Biochemist: The target is a bacterial ferritin-like diiron domain-containing protein: MDNTKVLACLNNILKLELAGVVRYTHYALMVQGPYRLSVVSWLREQAKESLTHAEAVGEHITSLGEHPTLKIGELLETHKHSTEDILNECLDHERSAIEAYYKLLKNIEGESIMLEEFSRTMIATEEMHEAELKKMLKDNF

The starting nanobody, numbered sequentially, is: QLQLVESGGGLVQAGGSMRLSCAASRNIVAYFMGWHRQAPGKQRELVAKIYFDDTDYADSVKGRFTISRDNTKNTVYLQMNSLKVEDTAVYYCAAWTYAEGKTYWGQGTQVTVSS

Structure prediction before any mutation:
Amino acid sequence: MDNTKVLACLNNILKLELAGVVRYTHYALMVQGPYRLSVVSWLREQAKESLTHAEAVGEHITSLGEHPTLKIGELLETHKHSTEDILNECLDHERSAIEAYYKLLKNIEGESIMLEEFSRTMIATEEMHEAELKKMLKDNF
Amino acid sequence: QLQLVESGGGLVQAGGSMRLSCAASRNIVAYFMGWHRQAPGKQRELVAKIYFDDTDYADSVKGRFTISRDNTKNTVYLQMNSLKVEDTAVYYCAAWTYAEGKTYWGQGTQVTVSS
């Protein structure tokens, strides 16, 4: 297992998950319109989940004896505030997370059962978030 | 359908510099982005790729070429310095994700380095 490549993957995921905490919290404050209550509830739950994921990734980094990054991924100040715009930005973020966990999986496949199971679990979780966002984006925006 | 459009190619003297651009039709944050090139009579080869902050280069261009991206403009760049005649090729922008398992290609832009 190439620990340098694995550490780079884990730190990229950590940056994304920390960005997710900030981005989802911000989006929940910006949502307006007839569906606000349900969308805000979902967004706040995503912010909490993103923090949980960041902690899990950080534990893997320290288990390798390495220092987790203090950097946060891109926050992307677009100034687009419609519910549809917000949900599309969330969709892009979830897709970035899926790809980051895939990259981790491909770098540890066949070498670490624990990280394989972690990566596959996270991919499944993020794909469920993607599916929910697609359902929310269907019609009415 | 992600569409990619390259620009910035042309004629340049050996030792010169040139910057290529690749404009994407939608958000590229999730994509592995890259530049490939194909010289006359040769196979297409990877030149540079970028994913978030991770960059990788072919040995033949290390230290001379720099790949970068601007996600707010959905654009990827290839800065080519200290150009050699051997760098003459059609340069193609590429985008790829693990989830799709499919590579999207641009139409290519010609770079010609004269001695």

Structural biologist: All structures and binding outcomes here are computational estimates, and none has been measured.

Biochemist: What do the nanobody edits Asn27→Asp and Tyr51→Phe do?

Structural biologist: Asn27 touches target Asp92, while Tyr51 touches target Lys103 and hydrogen-bonds to the Glu99 and Ala100 backbone. The mutant ranks worse and has no reliable pose. Asp27 might repel Asp92, but neither edit is isolated.

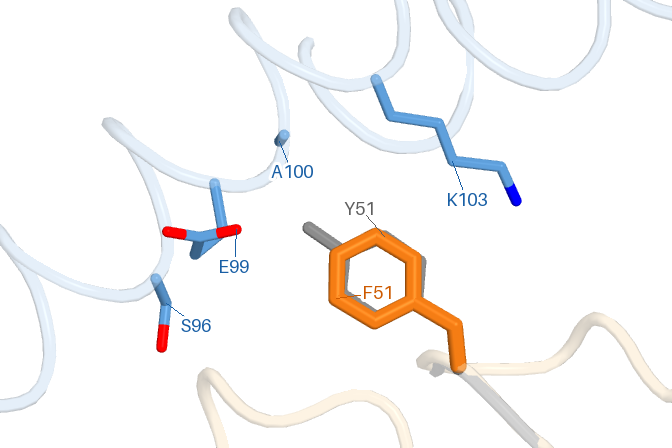
Tyr51→Phe overlaid on the starting pose, with the old side chain gray, the new orange, and target residues, including Glu99 and Ala100, blue. Each close-up shows one of several predicted models, with close polar atoms joined by dashes; the discussion ignores those that don't recur across predictions.

Biochemist: What about Asp53→Lys with Tyr98→His?

Structural biologist: Asp53 forms a salt bridge with target Lys15; Tyr98, in CDR3, meets target Glu99, Tyr102, Lys103 and Lys106. The pair is predicted to diminish binding. Placement is uncertain, but charge repulsion or the smaller ring could contribute.

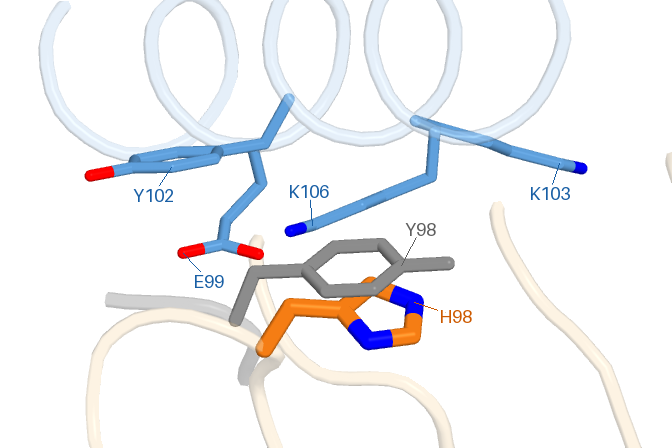
Tyr98→His overlaid on the starting pose, near target Tyr102, Lys103 and Lys106.

Biochemist: And Phe32→Tyr with Asp54→Ser?

Structural biologist: Phe32 rests against target Lys103, while Asp54 pairs with that lysine's charge and hydrogen-bonds to target Asn12. This ranks worse, without a dependable pose. Serine cannot keep the salt bridge, which may matter.

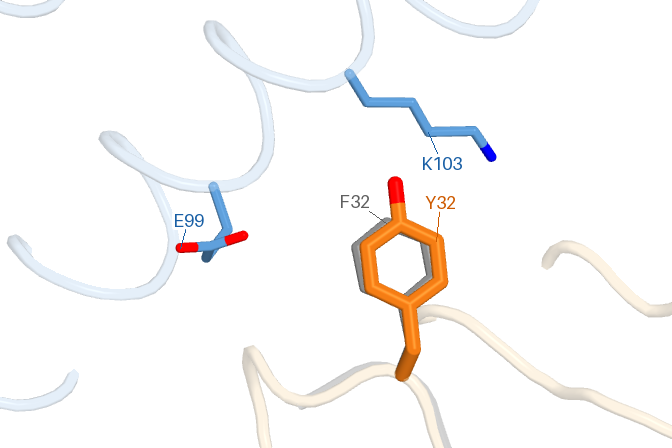
Phe32→Tyr overlaid on the starting pose, beside target Glu99 and Lys103.

Biochemist: Asp54→Gln with Thr97→Asn?

Structural biologist: Asp54 links target Asn12 and Lys103, and Thr97 touches target Glu99. The mutant is predicted to bind worse. Its geometry is unclear; it may miss the negative charge or threonine's methyl group.

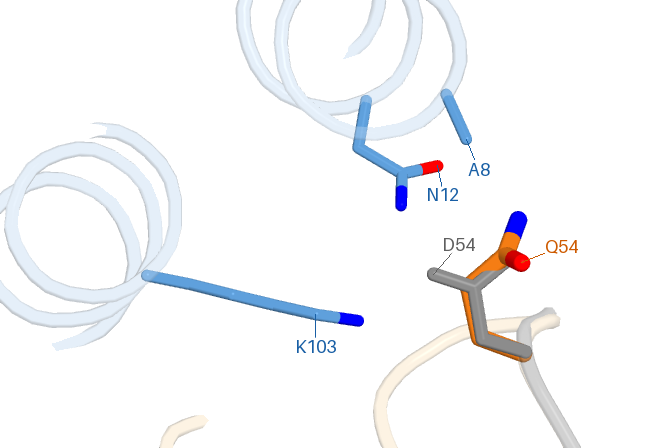
Asp54→Gln overlaid on the starting pose, near target Asn12 and Lys103.

Biochemist: Suppose Asp54→Ser accompanies Thr97→Asn instead?

Structural biologist: The same contacts are at stake. It also ranks worse, with no convincing placement. Each mutant replacing Asp54 carries another edit, so that position remains only a suspect.

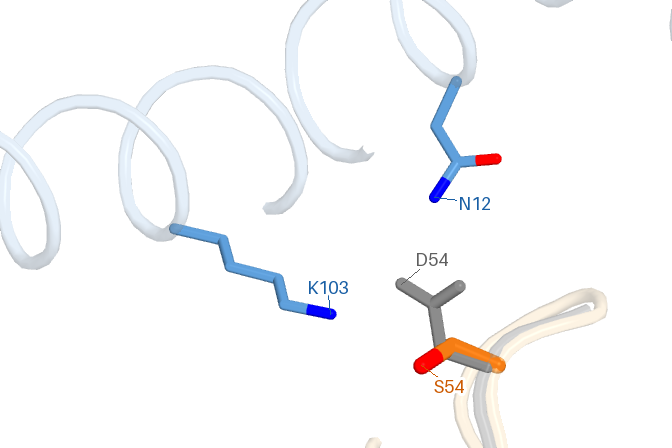
Asp54→Ser overlaid on the starting pose, near target Asn12 and Lys103.

Biochemist: How about Phe32→Tyr with Phe52→Leu?

Structural biologist: Phe32 touches target Lys103, and Phe52, in CDR2, lies against target Asn12 and Leu16. This ranks better and becomes the parent, the design that further edits build on. Tyr32 adds contact with target Glu99, while Leu52 keeps only Asn12. Leucine may fit that helix more comfortably, though either edit could be responsible.

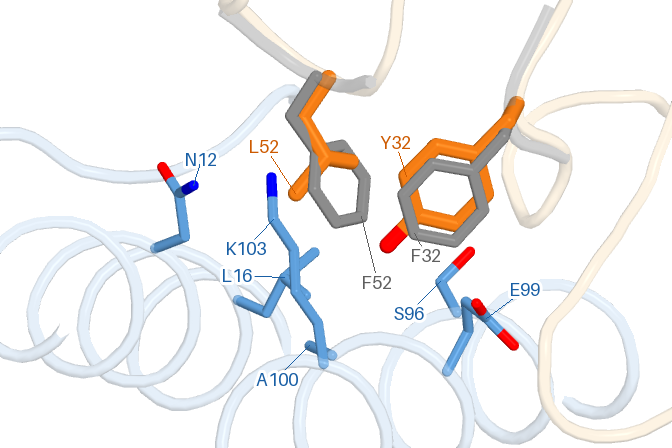
Phe52→Leu and Phe32→Tyr with target Asn12, Leu16, Glu99 and Lys103.

Biochemist: On that parent, Asn27→Lys with Tyr98→Phe?

Structural biologist: Asn27 touches target Asp92; Tyr98 lies along target Tyr102, Lys103 and Lys106, its backbone bonded to Glu99. The mutant is predicted to bind far worse. Without a trustworthy pose, lysine's length and the missing hydroxyl are both candidates.

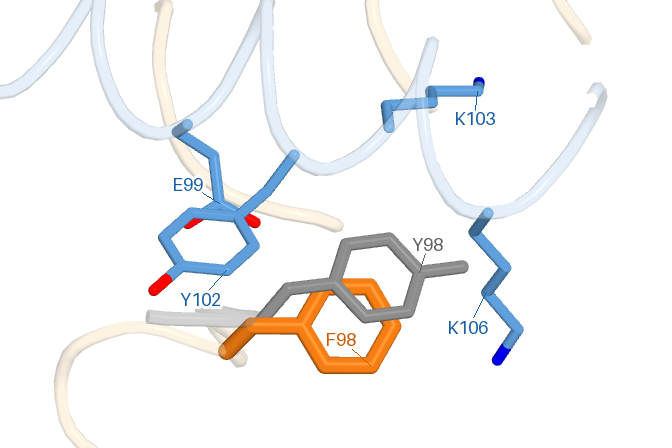
Tyr98→Phe among target Glu99, Tyr102, Lys103 and Lys106.

Biochemist: Ala30→Asn and Tyr32→Arg, both in CDR1?

Structural biologist: Ala30 sits against target Arg95 and Ser96, and Tyr32 against target Glu99 and Lys103. It ranks far worse, and no clear pose emerges. Asparagine may crowd the helix, or arginine may repel Lys103.

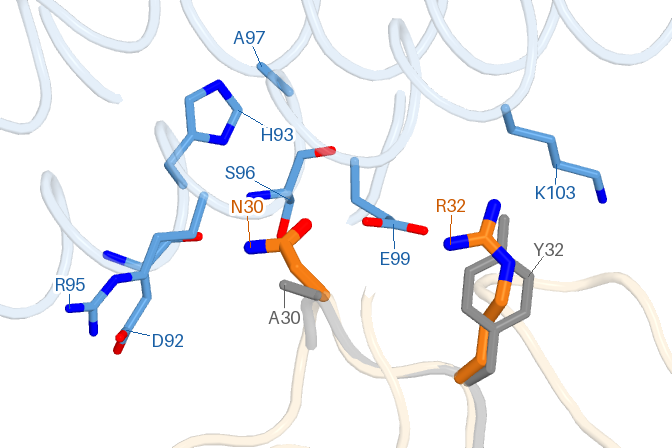
Ala30→Asn and Tyr32→Arg overlaid on the parent's pose, near target Arg95, Ser96, Glu99 and Lys103.

Biochemist: Tyr32→Asp with Asp54→Arg?

Structural biologist: Tyr32 covers target Glu99 and Lys103, and Asp54 hydrogen-bonds to target Asn12. These edits are predicted to diminish binding sharply. The arrangement is unresolved, but each could put like charges together: Asp32 near Glu99, Arg54 near Lys103.

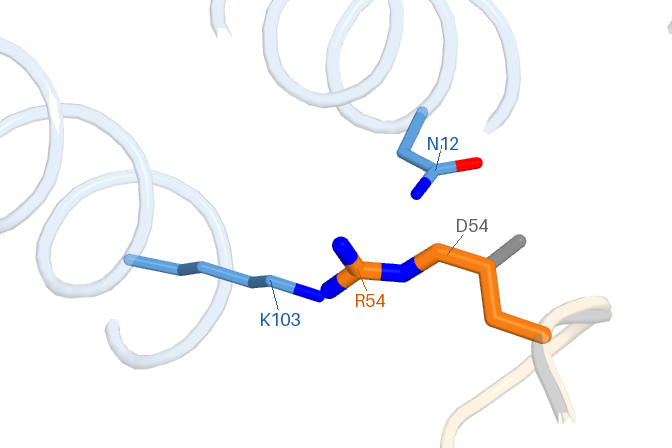
Asp54→Arg overlaid on the parent's pose, near target Asn12 and Lys103.

Biochemist: And Asp54→Ser with Ala99→Asn?

Structural biologist: Asp54 bonds to target Asn12; the nanobody's Ala99 touches target Tyr102 and bonds through its backbone to target Glu99. This ranks far worse. No credible pose is available to explain why.

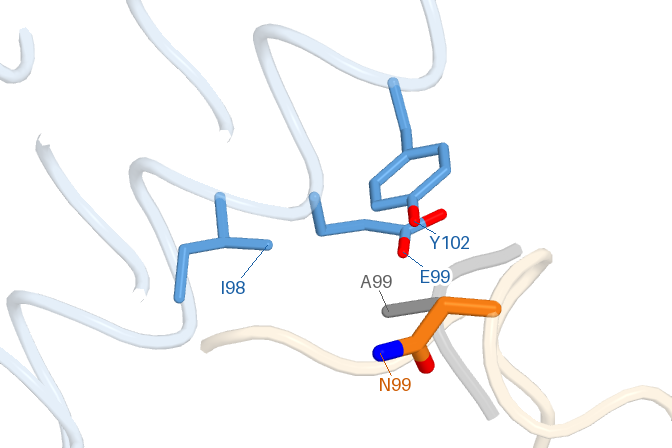
Ala99→Asn overlaid on the parent's pose, beside target Ile98, Glu99 and Tyr102.

Biochemist: What happens with Tyr51→Phe and Asp53→Gly?

Structural biologist: Tyr51 touches target Glu99 and Lys103 and bonds to the Ala100 backbone; Asp53 pairs with target Lys15. The mutant is predicted to bind far better and becomes the parent. Phe51 nestles against target Ser96, Glu99 and Ala100, while Gly53 makes no lasting contact. Asn27 gains a hydrogen bond to target Asp92, Val29 touches that residue, and Tyr32 bonds to the target's Glu99 backbone. Shedding the hydroxyl, loosening the loop with glycine, or both may let the nanobody reseat.

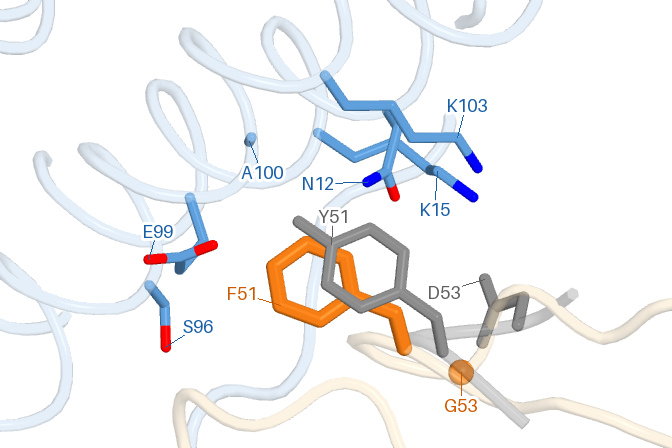
Tyr51→Phe and Asp53→Gly with target Lys15, Ser96, Glu99 and Ala100.

Biochemist: From there, Val29→Ala with Thr55→Pro?

Structural biologist: Val29 touches target Asp92, whereas Thr55 has no consistent partner. It ranks far worse. Ala29's backbone bonds to target Ser96, which Leu52 no longer touches. Proline may distort CDR2, although its effect is not isolated.

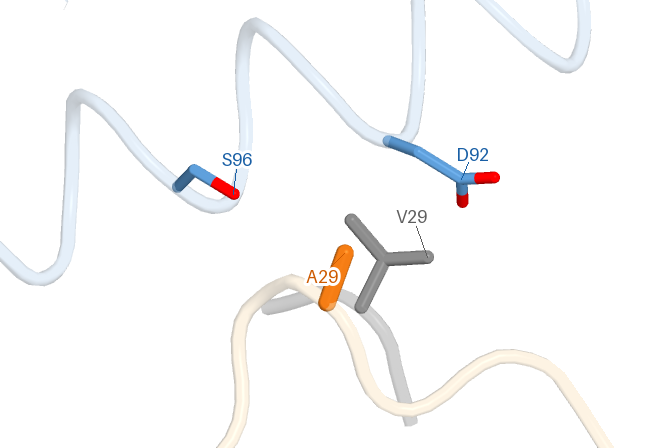
Val29→Ala beside target Asp92 and Ser96.

Biochemist: Val29→Leu with Tyr32→Trp?

Structural biologist: Val29 meets target Asp92, and Tyr32 meets target Glu99 and Lys103. This is predicted to bind worse. Leu29 moves to target Ser96 and Trp32 hydrogen-bonds to Glu99, but Leu52 loses target Leu16 and Ser96. Extra bulk in CDR1 may displace CDR2.

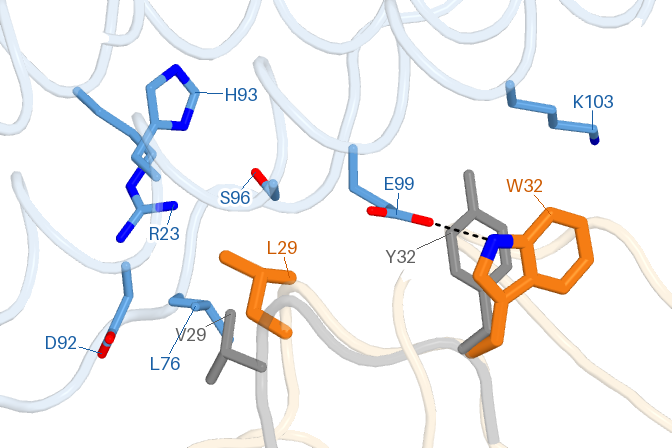
Tyr32→Trp and Val29→Leu with target Asp92, Ser96, Glu99 and Lys103.

Biochemist: How do Phe51→Asp and Tyr98→Asn fare?

Structural biologist: Phe51 covers target Ser96, Glu99 and Ala100; Tyr98 covers target Tyr102, Lys103 and Lys106. The mutant ranks far worse and cannot be placed confidently. Small polar groups probably cannot replace those broad ring surfaces.

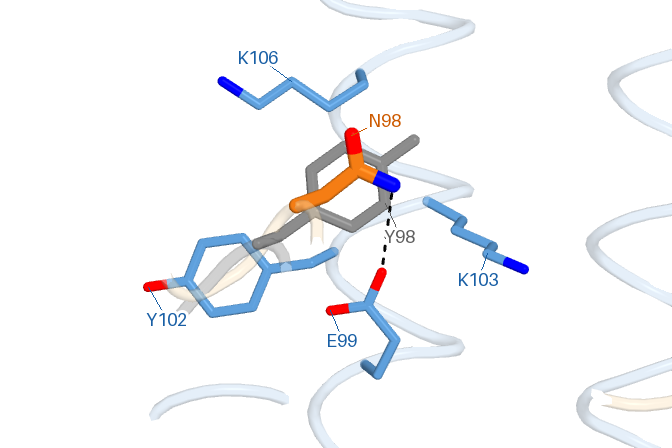
Tyr98→Asn among target Glu99, Tyr102, Lys103 and Lys106.

Biochemist: Val29→Ala with Ala99→Arg?

Structural biologist: Val29 touches target Asp92, and Ala99's backbone bonds to target Glu99. Predicted binding is about unchanged, so the parent stays. Both contacts persist, and Arg99 forms salt bridges with target Glu127 and Glu130. Its closeness to target Arg95, plus contacts lost by Tyr32, may cancel that gain.

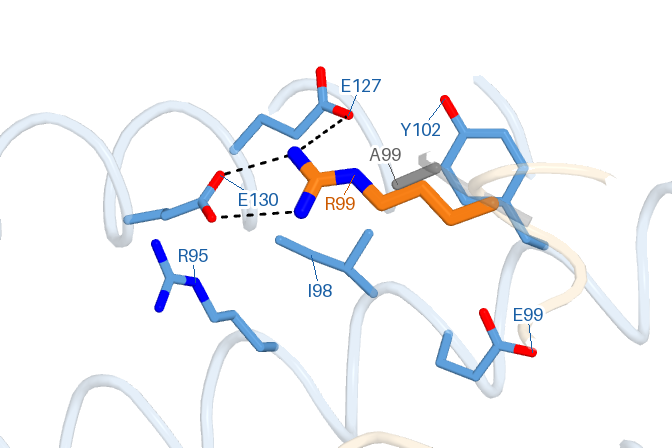
Ala99→Arg with target Arg95, Glu99, Glu127 and Glu130.

Biochemist: Ala30→Gly with Ala99→Val?

Structural biologist: Ala30 leans on target Arg95, and Ala99 bonds to target Glu99. The pair is predicted to diminish binding greatly. Gly30's backbone bonds to target Ser96 and Val99 reaches target Tyr102, but Tyr32 loses its hydrogen bond. These contacts do not explain so large a drop.

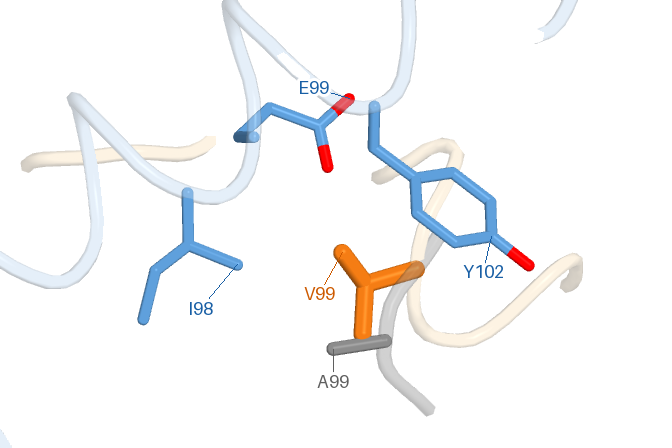
Ala99→Val beside target Ile98, Glu99 and Tyr102.

Biochemist: Phe51→Tyr with Tyr98→Phe?

Structural biologist: Phe51 contacts target Ser96, Glu99 and Ala100, while Tyr98 lies by target Tyr102, Lys103 and Lys106. This ranks far worse, with an uncertain pose. Both mutants carrying Phe98 fare badly, suggesting that Tyr98's hydroxyl matters, but restoring Tyr51 may also cost.

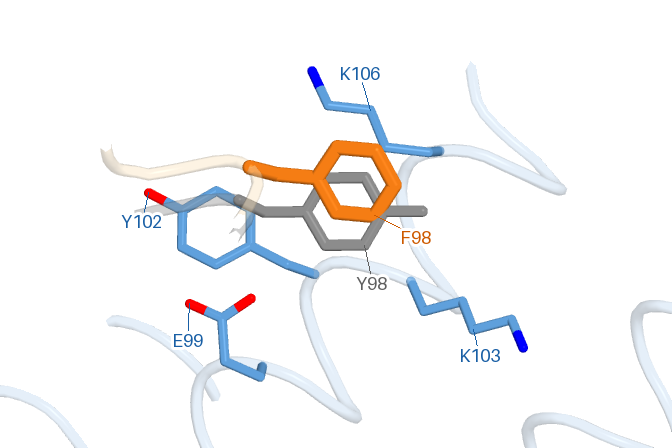
Tyr98→Phe overlaid on the parent's pose, near target Tyr102, Lys103 and Lys106.

Biochemist: And Tyr32→Phe with Ala99→Ser?

Structural biologist: Tyr32 touches target Lys103, and both old residues hydrogen-bond to target Glu99. The edits are predicted to boost binding and are kept. Phe32 loses its bond but still lies against Glu99 and Lys103. Ser99 retains the backbone bond and adds a side-chain bond to Glu99, plausibly helping, though neither edit is tested alone.

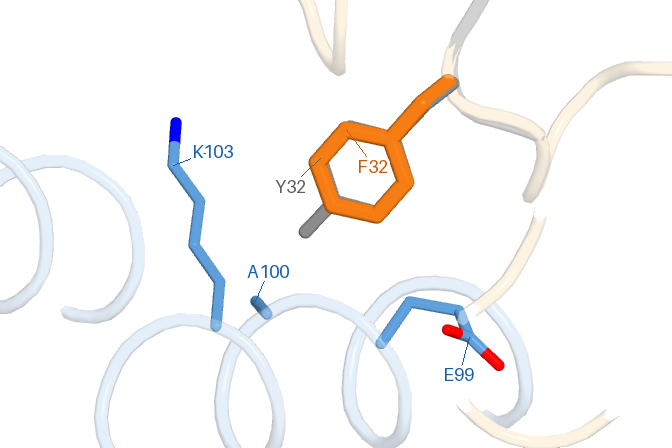
Tyr32→Phe beside target Glu99, Ala100 and Lys103.

Biochemist: Which design ranks best overall?

Structural biologist: That mutant, which differs from the start by Tyr51→Phe, Phe52→Leu, Asp53→Gly and Ala99→Ser. It is predicted to bind far better than the start, with moderate confidence in its interface: QLQLVESGGGLVQAGGSMRLSCAASRNIVAYFMGWHRQAPGKQRELVAKIFLGDTDYADSVKGRFTISRDNTKNTVYLQMNSLKVEDTAVYYCAAWTYSEGKTYWGQGTQVTVSS

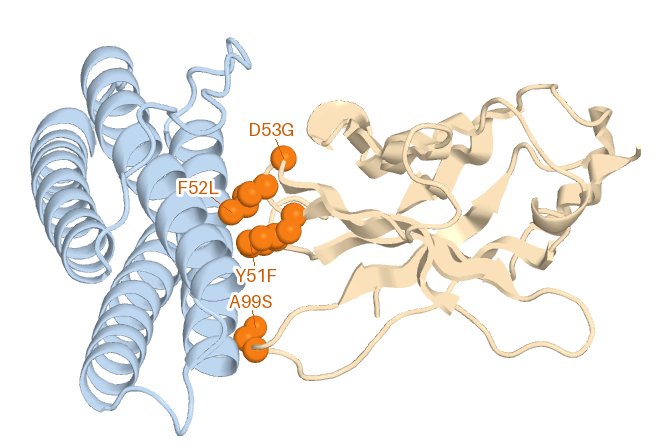
The final complex, with the target pale blue, the nanobody pale orange and side chains differing from the start as orange spheres.

Biochemist: What does this target want from a binder?

Structural biologist: The predictions favor rings and small polar groups along the target helix from Asp92 to Lys106. On the nanobody, that means aromatic Phe32, Phe51 and Tyr98, with Thr97 and Ser99 around target Glu99. Asn27, Val29 and compact Ala30 cover target Asp92, Arg95 and Ser96. In CDR2, hydrophobic Leu52 meets target Leu16, Gly53 may lend flexibility, and acidic Asp54 engages target Asn12 and Lys15.

They disfavor mutants that put charge or tryptophan at nanobody position 32 or proline at 55, or that replace Asn27, Ala30, Asp54, Thr97 or Tyr98. Because the edits come in pairs, these preferences are inferences: Tyr51→Phe appears in both a worse-ranked mutant and a far better one.